The target is MoaD, the small subunit of bacterial molybdopterin synthase, which carries sulfur for molybdenum cofactor biosynthesis.

Target sequence: MTAMVHIHLVHRQHTDGNKTVEVNGDTVGRALADLIRQYPAMEKELFDKKGGLHGHIEIYLNAESAFPGELEKPVAPGDDIQIITFLAGG

The binder is a nanobody, starting from this sequence: EVQLVESGGGTVQPGGSLRLSCEVSGTTVDDKVMGWDRQAPGKQRELVATINIVGRTYYADSVKGRFAISRDKDKNTVYLEMNNLKPEDTAVYYCDVGLGWSLDGRRHTSWGQGTQVTVSS

Structure prediction before any mutation:
């Protein structure tokens, strides 16, 4: 069962330039773990050293925010997960 | 409903070892950030260790090299192996779960009742 992760432009250097990555997992947490298995550099892009999701990362599931409790949200085959990064302005 | 039950605490001499267990129900341990906190009398609760969704670990400087966090997906259980224990490690130890944003933000953080660890000379 697969879902699609949509990668924000600022992270695509870490996914070999790919805009989307197919993942397996029945929760957002498992889907992101599969993304990281495929592209290990994404771990530090998404999670801080203590293991929490960085505050500038937002996860959308089927065009709806997964906040709060992102990692536990269920994922079905054909779902879309969008990783959005808010760039801090000066 | 998420429930976390800590066990394995006790009294040991300095240099001793203990293994804490956290049995989890109502959620899964392999797709969340799992952690251990502790609170000594008169002190604020402090983060001791975490393990993230891909197995990367974090340890507070005071325990690094002596403690090891792990999890068992099949038993839905998180462990904290504590070696070379010191009197400063005396505290109530709590298991916690991080569901996404910030372990420090208190959103969706669940706590068990804790298990007492006492290291006495």
């Amino acid at each position: 069962m697969t879902a699609m992760v949509h990668i924000h432009l600022v992270h695509r250097q870490h996914t070999d330039g790919n805009k989307t990555v197919e993942v397996n997992g029945d929760t957002v947490g498992r889907a992101l773990a599969d993304l990281i298995r495929q592209y290990p550099a994404m771990e530090k892009e998404l999670f801080d050293k203590k293991g929490g999701l960085h505050g500038h990362i937002e996860i959308y599931l089927n065009a709806e925010s997964a906040f709060p409790g992102e990692l536990e949200k269920p994922v079905a085959p054909g779902d879309d997960i969008q990783i959005i990064t808010f760039l801090a302005g000066g | 409903e998420v429930q976390l039950v800590e066990s394995g605490g006790g009294t040991v001499q300095p240099g001793g070892s203990l293994r804490l267990s956290c049995e989890v129900s109502g959620t899964t341990v392999d797709d969340k950030v799992m952690g251990w906190d502790r609170q000594a009398p008169g002190k604020q609760r402090e983060l001791v260790a975490t393990i993230n969704i891909v197995g990367r670990t974090y340890y507070a400087d005071s325990v690094k090299g002596r403690f090891a966090i792990s999890r068992d997906k099949d038993k839905n259980t998180v462990y904290l192996e504590m070696n070379n224990l010191k009197p400063e490690d005396t505290a109530v130890y709590y298991c916690d779960v991080g569901l996404g944003w910030s372990l420090d933000g208190r959103r969706h953080t669940s706590w068990g009742q804790g298990t007492q660890v006492t290291v006495s000379s």

The site combines a hydrophobic patch on the target (L32, A33, I36 and F47), a glycine-rich loop bearing K49 and K50, and the charged side chains R30, E43 and E72. At the outset, the nanobody's CDR1 lies against target T27, R30 and E72. CDR2 covers the hydrophobic patch, E43 and the lysines, while CDR3 runs along target L53, G55 and the stretch from F67 to E72.

Every structure and every change in binding described here is a computational prediction, and none has been checked by experiment. Each round makes substitutions in the parent sequence, meaning the best design so far. Both chains are numbered sequentially, without an antibody numbering scheme, and substituted positions always belong to the binder.

## Round 1: positions 31 and 32

Two CDR1 substitutions are made, D to S at position 31 and K to N at position 32, and computed binding goes up.

D31 forms a salt bridge with target R30 and a hydrogen bond to target T27. The smaller S31 gives up the bridge but keeps the hydrogen bond and nestles against that threonine. Where K32 only rests on target E72, N32 hydrogen-bonds to it and touches target L71. The pose shifts, bringing binder T28 and D30 against target R30 and costing binder L99 its backbone hydrogen bonds to target E70 and L71. Short polar side chains seem to fit well here, though neither can be credited alone. Both enter the parent sequence.

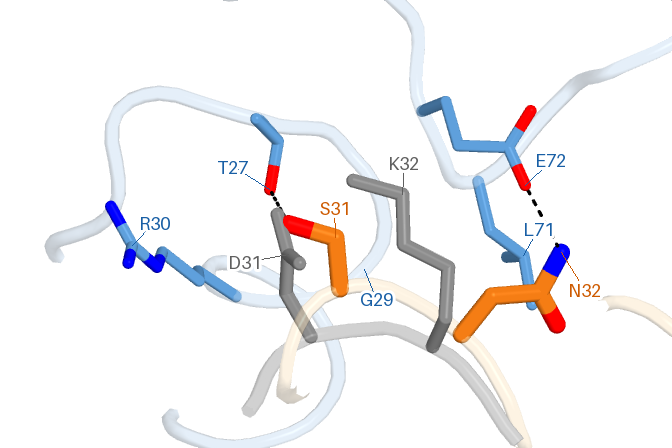
D to S at position 31 and K to N at position 32 near target T27, R30, L71 and E72, with old side chains in gray, new ones in orange and target residues in blue. Dashes in these pictures mark polar contacts in a single prediction; the discussion ignores those that don't recur across predictions.

## Round 2: positions 31 and 99

Changing S to H at position 31 and L to Y at position 99, in CDR3, is predicted to weaken binding greatly.

H31 spreads over target T27, G29 and R30 without serine's hydrogen bond. Y99 touches target G52, whereas L99 lies on target K50. As the pose moves, binder T28 and D30 stop packing on target R30, and binder N32 leaves target L71. Either ring may be displacing CDR1. The parent sequence stays.

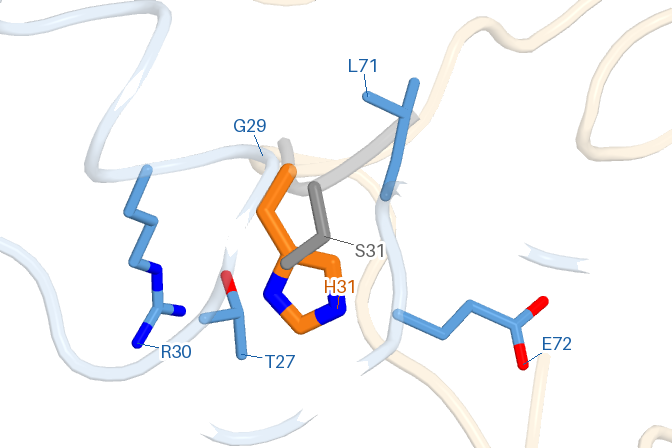
S to H at position 31, with target T27, G29 and R30.

## Round 3: positions 28, 31 and 54

This round combines T to S at position 28, S to D at position 31 and V to I at position 54. The variant scores far below the parent sequence in silico and is dropped.

No reliable binding pose emerges, so only the old contacts offer clues. Binder T28 rests on target R30, and CDR2's V54 fits against target A33 and I36, where an extra carbon might crowd the patch. Aspartate at 31 is accommodated in the starting design, but with different neighbors. The cause remains unresolved.

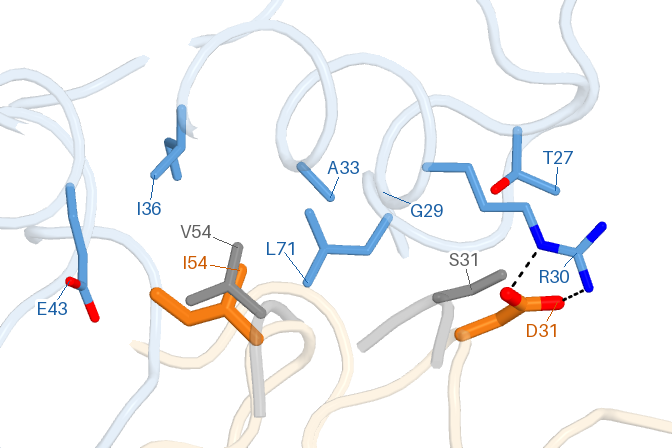
S to D at position 31 and V to I at position 54, with target T27, R30, A33 and I36.

## Round 4: position 52

With a single CDR2 substitution, N to V at position 52, computed binding drops sharply.

N52 hydrogen-bonds to target E43. Valine is similar in size but has no side-chain donor, and the variant cannot be placed on the target with confidence. A nonpolar group beside the carboxylate probably leaves it short of a partner. N52 is retained.

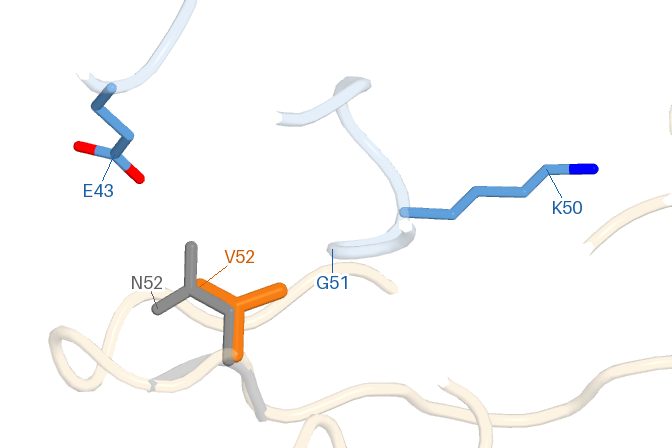
N to V at position 52, overlaid on the parent pose near target E43, K50 and G51.

## Round 5: positions 30, 31 and 99

The substitutions are D to L at position 30, S to T at position 31 and L to F at position 99. Together they underperform badly in silico.

D30's salt bridge to target R30 disappears, and L30 finds no lasting contact. T31 leans on target R30 instead of bonding to target T27. F99 moves from target K50 to G69 and E72, adding a backbone hydrogen bond to E70, while the shifted pose pulls binder N32 off target L71 and E72. The new CDR3 contacts apparently cannot repay these CDR1 losses, and the variant is set aside.

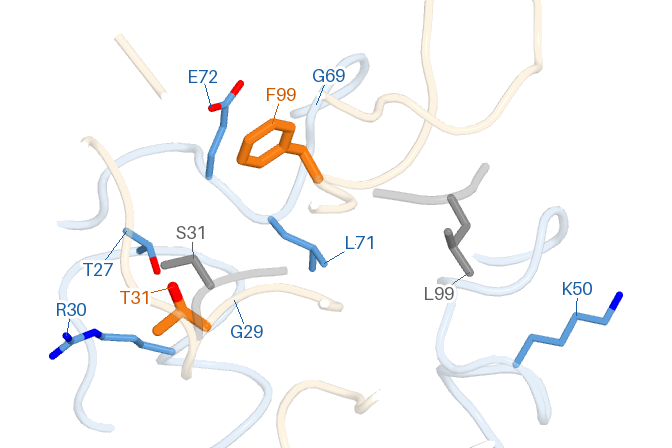
S to T at position 31 and L to F at position 99, with target T27, R30, K50, G69 and E72.

## Round 6: positions 27 and 58

Replacing T with R at position 27 and Y with E at position 58 is predicted to weaken binding severely.

Binder T27 only grazes target E72, while CDR2's Y58 lies against target K50. Both new charges look complementary on paper, yet no dependable pose results. An aromatic ring may suit the lysine's hydrocarbon stem better than a carboxylate does, although the arginine could also be responsible. Neither is kept.

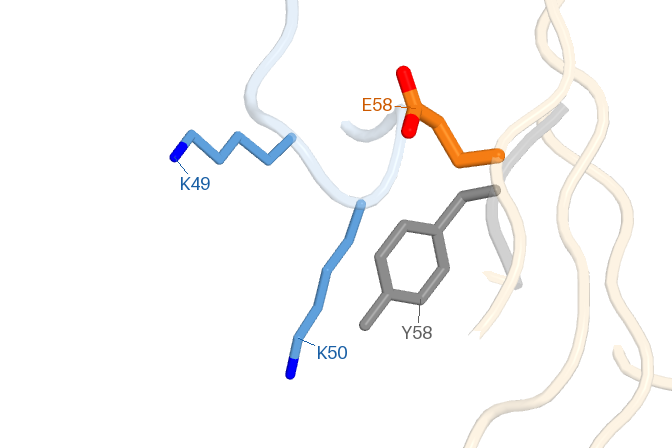
Y to E at position 58, beside target K49 and K50.

## Round 7: positions 27, 56 and 58

Next come T to N at position 27, R to I at position 56 and Y to L at position 58. Computed binding falls steeply, and the parent sequence stands.

The bound arrangement is uncertain. Isoleucine cannot reproduce the salt bridge from binder R56 to target E43, and leucine lacks the flat face that Y58 offers target K50. Either loss could matter, and the effect of N27 cannot be separated from them.

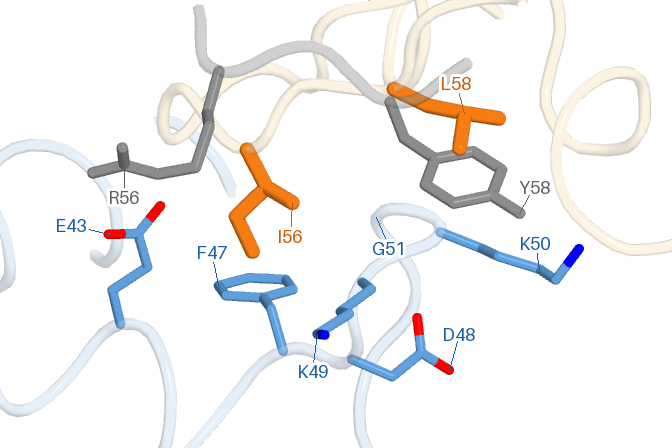
R to I at position 56 and Y to L at position 58, with target E43, K49 and K50.

## Round 8: position 32

On its own, N to L at position 32 scores far below the parent sequence in silico.

N32 both touches target L71 and hydrogen-bonds to target E72. Leucine might suit the first neighbor but cannot bond to the second, and the variant has no convincing pose. This suggests that the position needs polarity as well as shape, so asparagine stays.

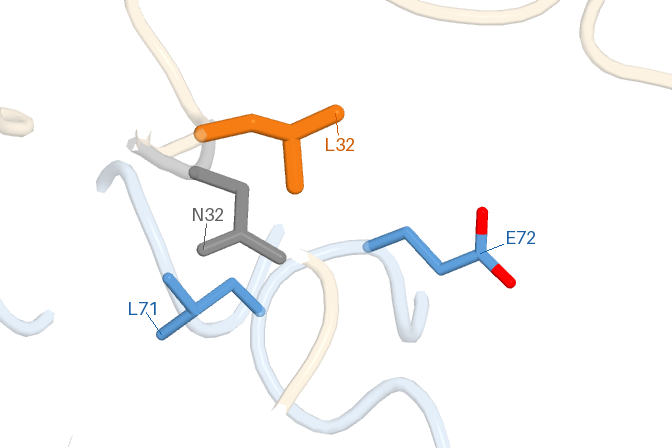
N to L at position 32, beside target L71 and E72.

## Round 9: positions 27, 50 and 52

A variant with T to N at position 27, T to Y at position 50 and N to F at position 52 underperforms by a wide margin in silico.

In the parent sequence, binder T50 hydrogen-bonds to the backbone of target K50, and binder N52 to target E43. Large rings would plausibly disrupt these close polar contacts, but without a trustworthy pose no single substitution can be blamed. All are discarded.

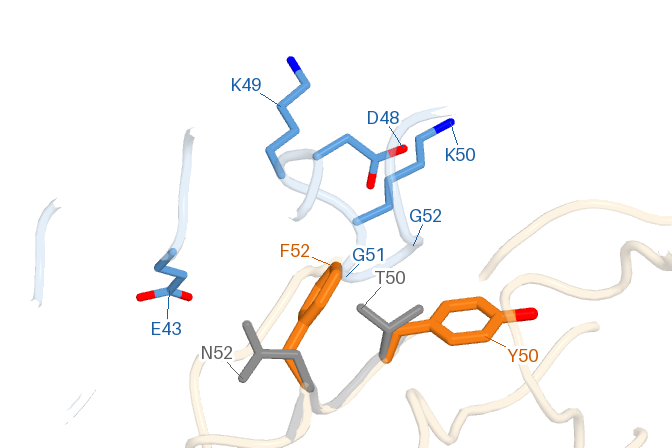
T to Y at position 50 and N to F at position 52, overlaid on the parent pose near target E43, K50 and G51.

## Round 10: position 56

Substituting R to Y at position 56 sends computed binding far down.

R56 packs against target E43 and pairs with its charge. Tyrosine could donate a hydrogen bond, but its hydroxyl sits at the end of a long, rigid side chain that may not line up with the carboxylate. The model settles on no reliable pose, and the substitution is rejected.

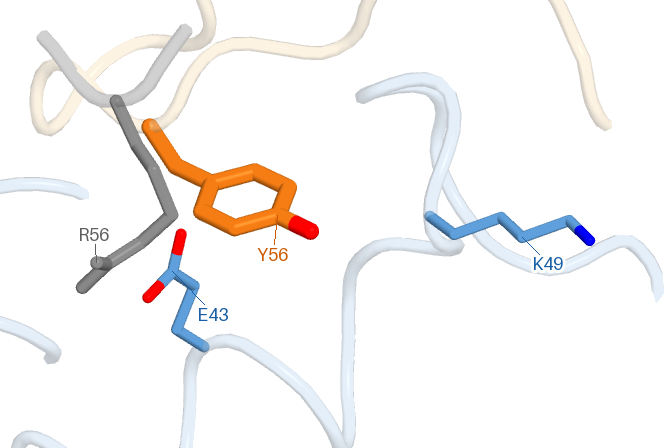
R to Y at position 56, near target E43 and K49.

## Round 11: positions 30 and 53

Pairing D to E at position 30 with I to Y at position 53 is predicted to weaken binding substantially.

Glutamate keeps the charge that D30 presents to target R30, though with a longer reach. Tyrosine puts a large, polar-tipped ring where CDR2's I53 fits among target L32, A33 and F47. Crowding there is the likelier problem, but the pose is too uncertain to confirm it. The parent sequence is unchanged.

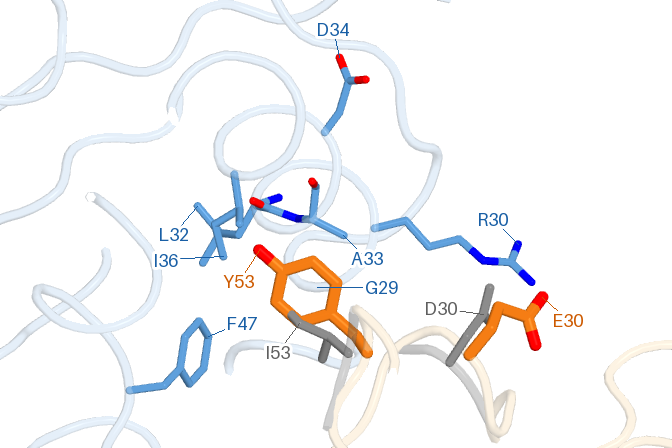
D to E at position 30 and I to Y at position 53, overlaid on the parent pose near target R30, L32, A33 and F47.

## Round 12: position 53

The variant carrying only I to L at position 53 scores well below the parent sequence, a large predicted loss.

Leucine has the same atoms as isoleucine but branches farther from the backbone. It keeps contact with target F47 and loses target L32 and A33. The pose shifts, and although binder R56 gains a hydrogen bond to the backbone of target D48, binder S31 separates from target T27. The patch appears to select for shape as well as hydrophobicity, and its fit seems to influence CDR1. I53 remains.

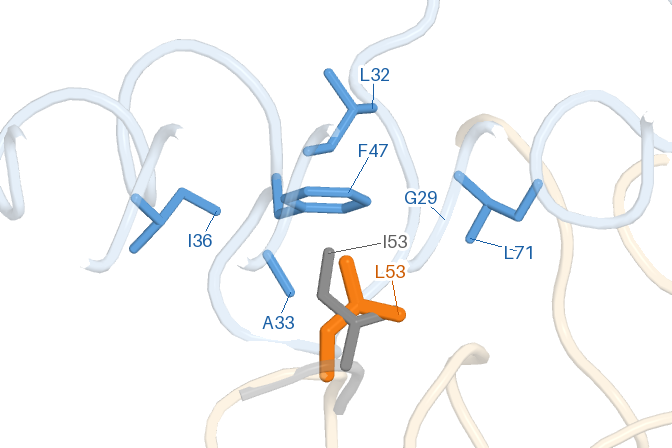
I to L at position 53, with target L32, A33, I36 and F47.

## Round 13: position 56

Changing R to H at position 56 is predicted to strengthen binding.

Binder H56 still packs on target E43 and replaces arginine's salt bridge with a hydrogen bond. A full positive charge therefore seems unnecessary. Histidine is shorter than tyrosine and less flexible than arginine, which may let it hold a donor at a suitable distance. It joins the parent sequence.

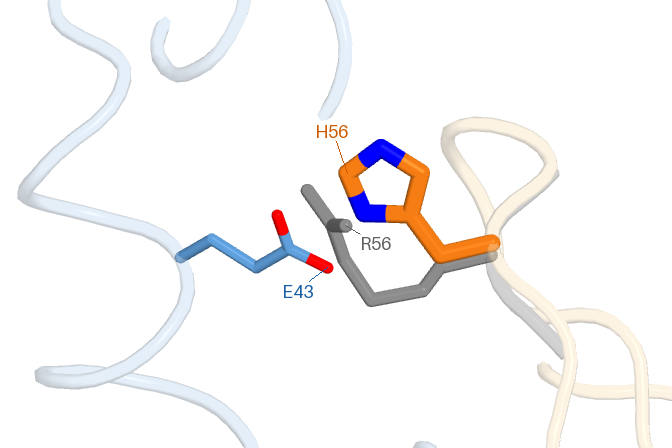
R to H at position 56, beside target E43.

## Round 14: positions 28, 99 and 104

With T to W at position 28, L to R at position 99 and D to I at position 104, the variant outperforms the parent sequence in silico.

W28 and R99 keep their predecessors' partners, target R30 and K50 respectively. The visible gain is in CDR3, where D104 has no persistent contact but I104 packs on target E58 and F67. Nearby, binder S102 meets target F67, and binder L103 touches target F86 and forms a backbone hydrogen bond with target G55. Exchanging an acid near target E58 for a hydrophobic group may let the loop settle, though this substitution is not tested alone. All three are carried forward.

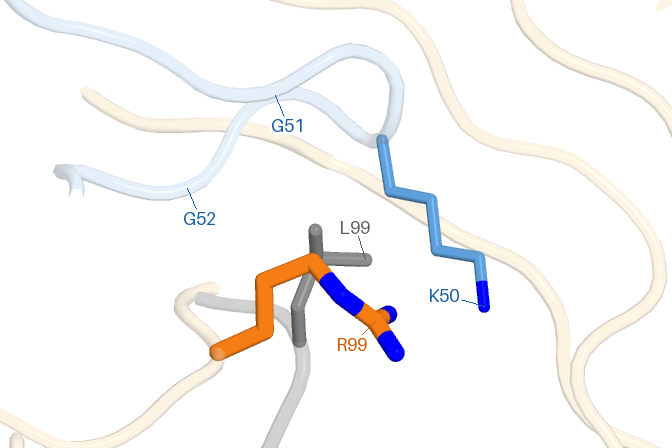
L to R at position 99, with target K50, G51 and G52.

## Round 15: positions 28, 31 and 106

Computed binding goes down heavily with W to D at position 28, S to D at position 31 and R to G at position 106.

Binder W28 and S31 contact target R30 and T27 respectively, while binder R106 only brushes target F67 and P68. More acid near target R30 might seem attractive, but the aspartates would flank binder D30 and could repel it. Glycine may also loosen CDR3. No credible pose distinguishes these possibilities, and the variant is dropped.

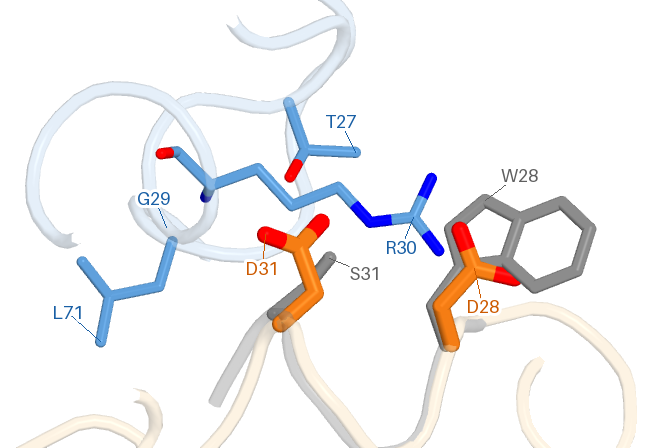
W to D at position 28 and S to D at position 31, overlaid on the parent pose near target T27, G29 and R30.

## Round 16: positions 31, 104 and 105

Here the substitutions are S to D at position 31, I to L at position 104 and G to S at position 105. The result falls far below the parent sequence in silico and is not kept.

Again the complex cannot be modelled with confidence. Leucine would reshape I104's contact with target E58 and F67, and serine would restrict the loop where G105 skims target F67. Aspartate at 31 recurs in poorly scoring variants, but always with other changes, so its role is unproven.

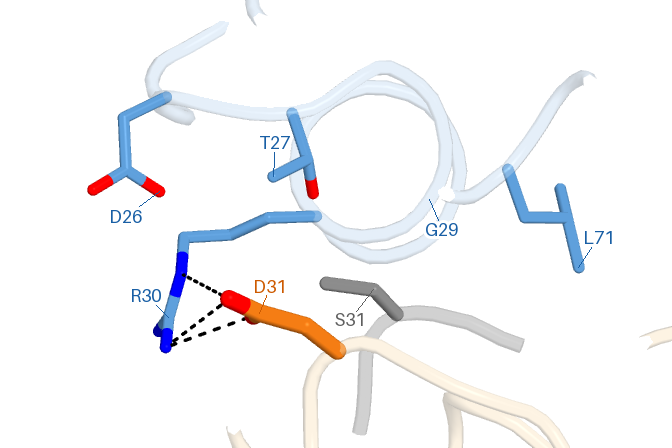
S to D at position 31, near target D26, T27 and R30.

## Round 17: position 31

Taken alone, S to K at position 31 is predicted to weaken binding dramatically.

Lysine loses serine's hydrogen bond and packing with target T27 and lies against target R30, bringing like charges together. Binder D30 also stops packing on that arginine. The result supports a preference for a small hydrogen-bonding residue, and S31 stays.

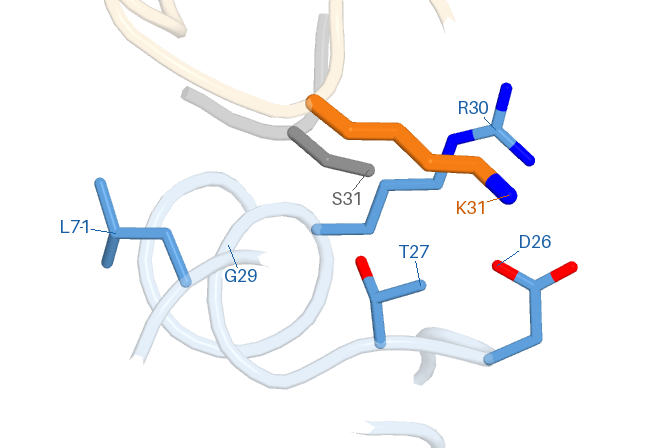
S to K at position 31, with target T27, G29 and R30.

## What the predictions favor

The best design is the parent sequence from round 14: EVQLVESGGGTVQPGGSLRLSCEVSGTWVDSNVMGWDRQAPGKQRELVATINIVGHTYYADSVKGRFAISRDKDKNTVYLEMNNLKPEDTAVYYCDVGRGWSLIGRRHTSWGQGTQVTVSS

It carries W28, S31, N32, H56, R99 and I104, has a confidently modelled interface, and far outperforms the starting design in silico.

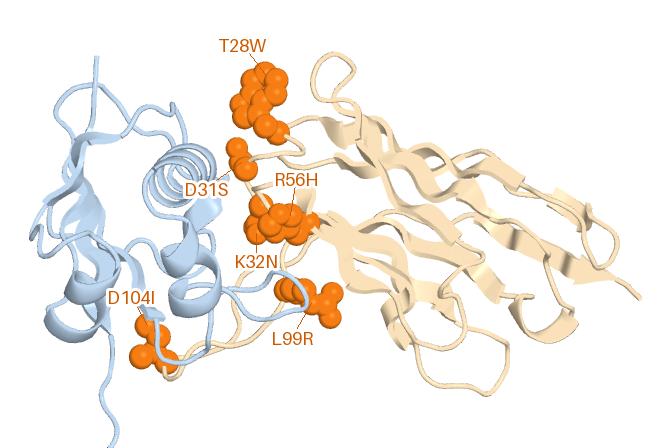
The final complex, with the target in pale blue, the binder in pale orange and side chains that differ from the start as orange spheres.

In CDR1, the predictions favor compact polar residues: D30 paired with target R30, S31 bonded to target T27, and N32 bonded to target E72. Position 28 accepts a broad ring against target R30.

In CDR2, they favor branched hydrophobic side chains, I53 and V54, on the target patch formed by L32, A33, I36 and F47. Target E43 is best served by hydrogen-bond donors, N52 and H56. Binder T50 and Y58 engage the target's lysine loop, although neither is varied alone.

In CDR3, the favored design lays R99 along target K50 and sets hydrophobic L103 and I104 against target F86 and F67. The unchanged binder R107 forms salt bridges with target E58 and E70.

The predictions argue against nonpolar residues at 32 or 52, lysine at 31, tyrosine at 56 and even leucine at 53. Aromatic residues at 99 and a return to aspartate at 31 also fare poorly, but only in combinations, so those warnings are less certain.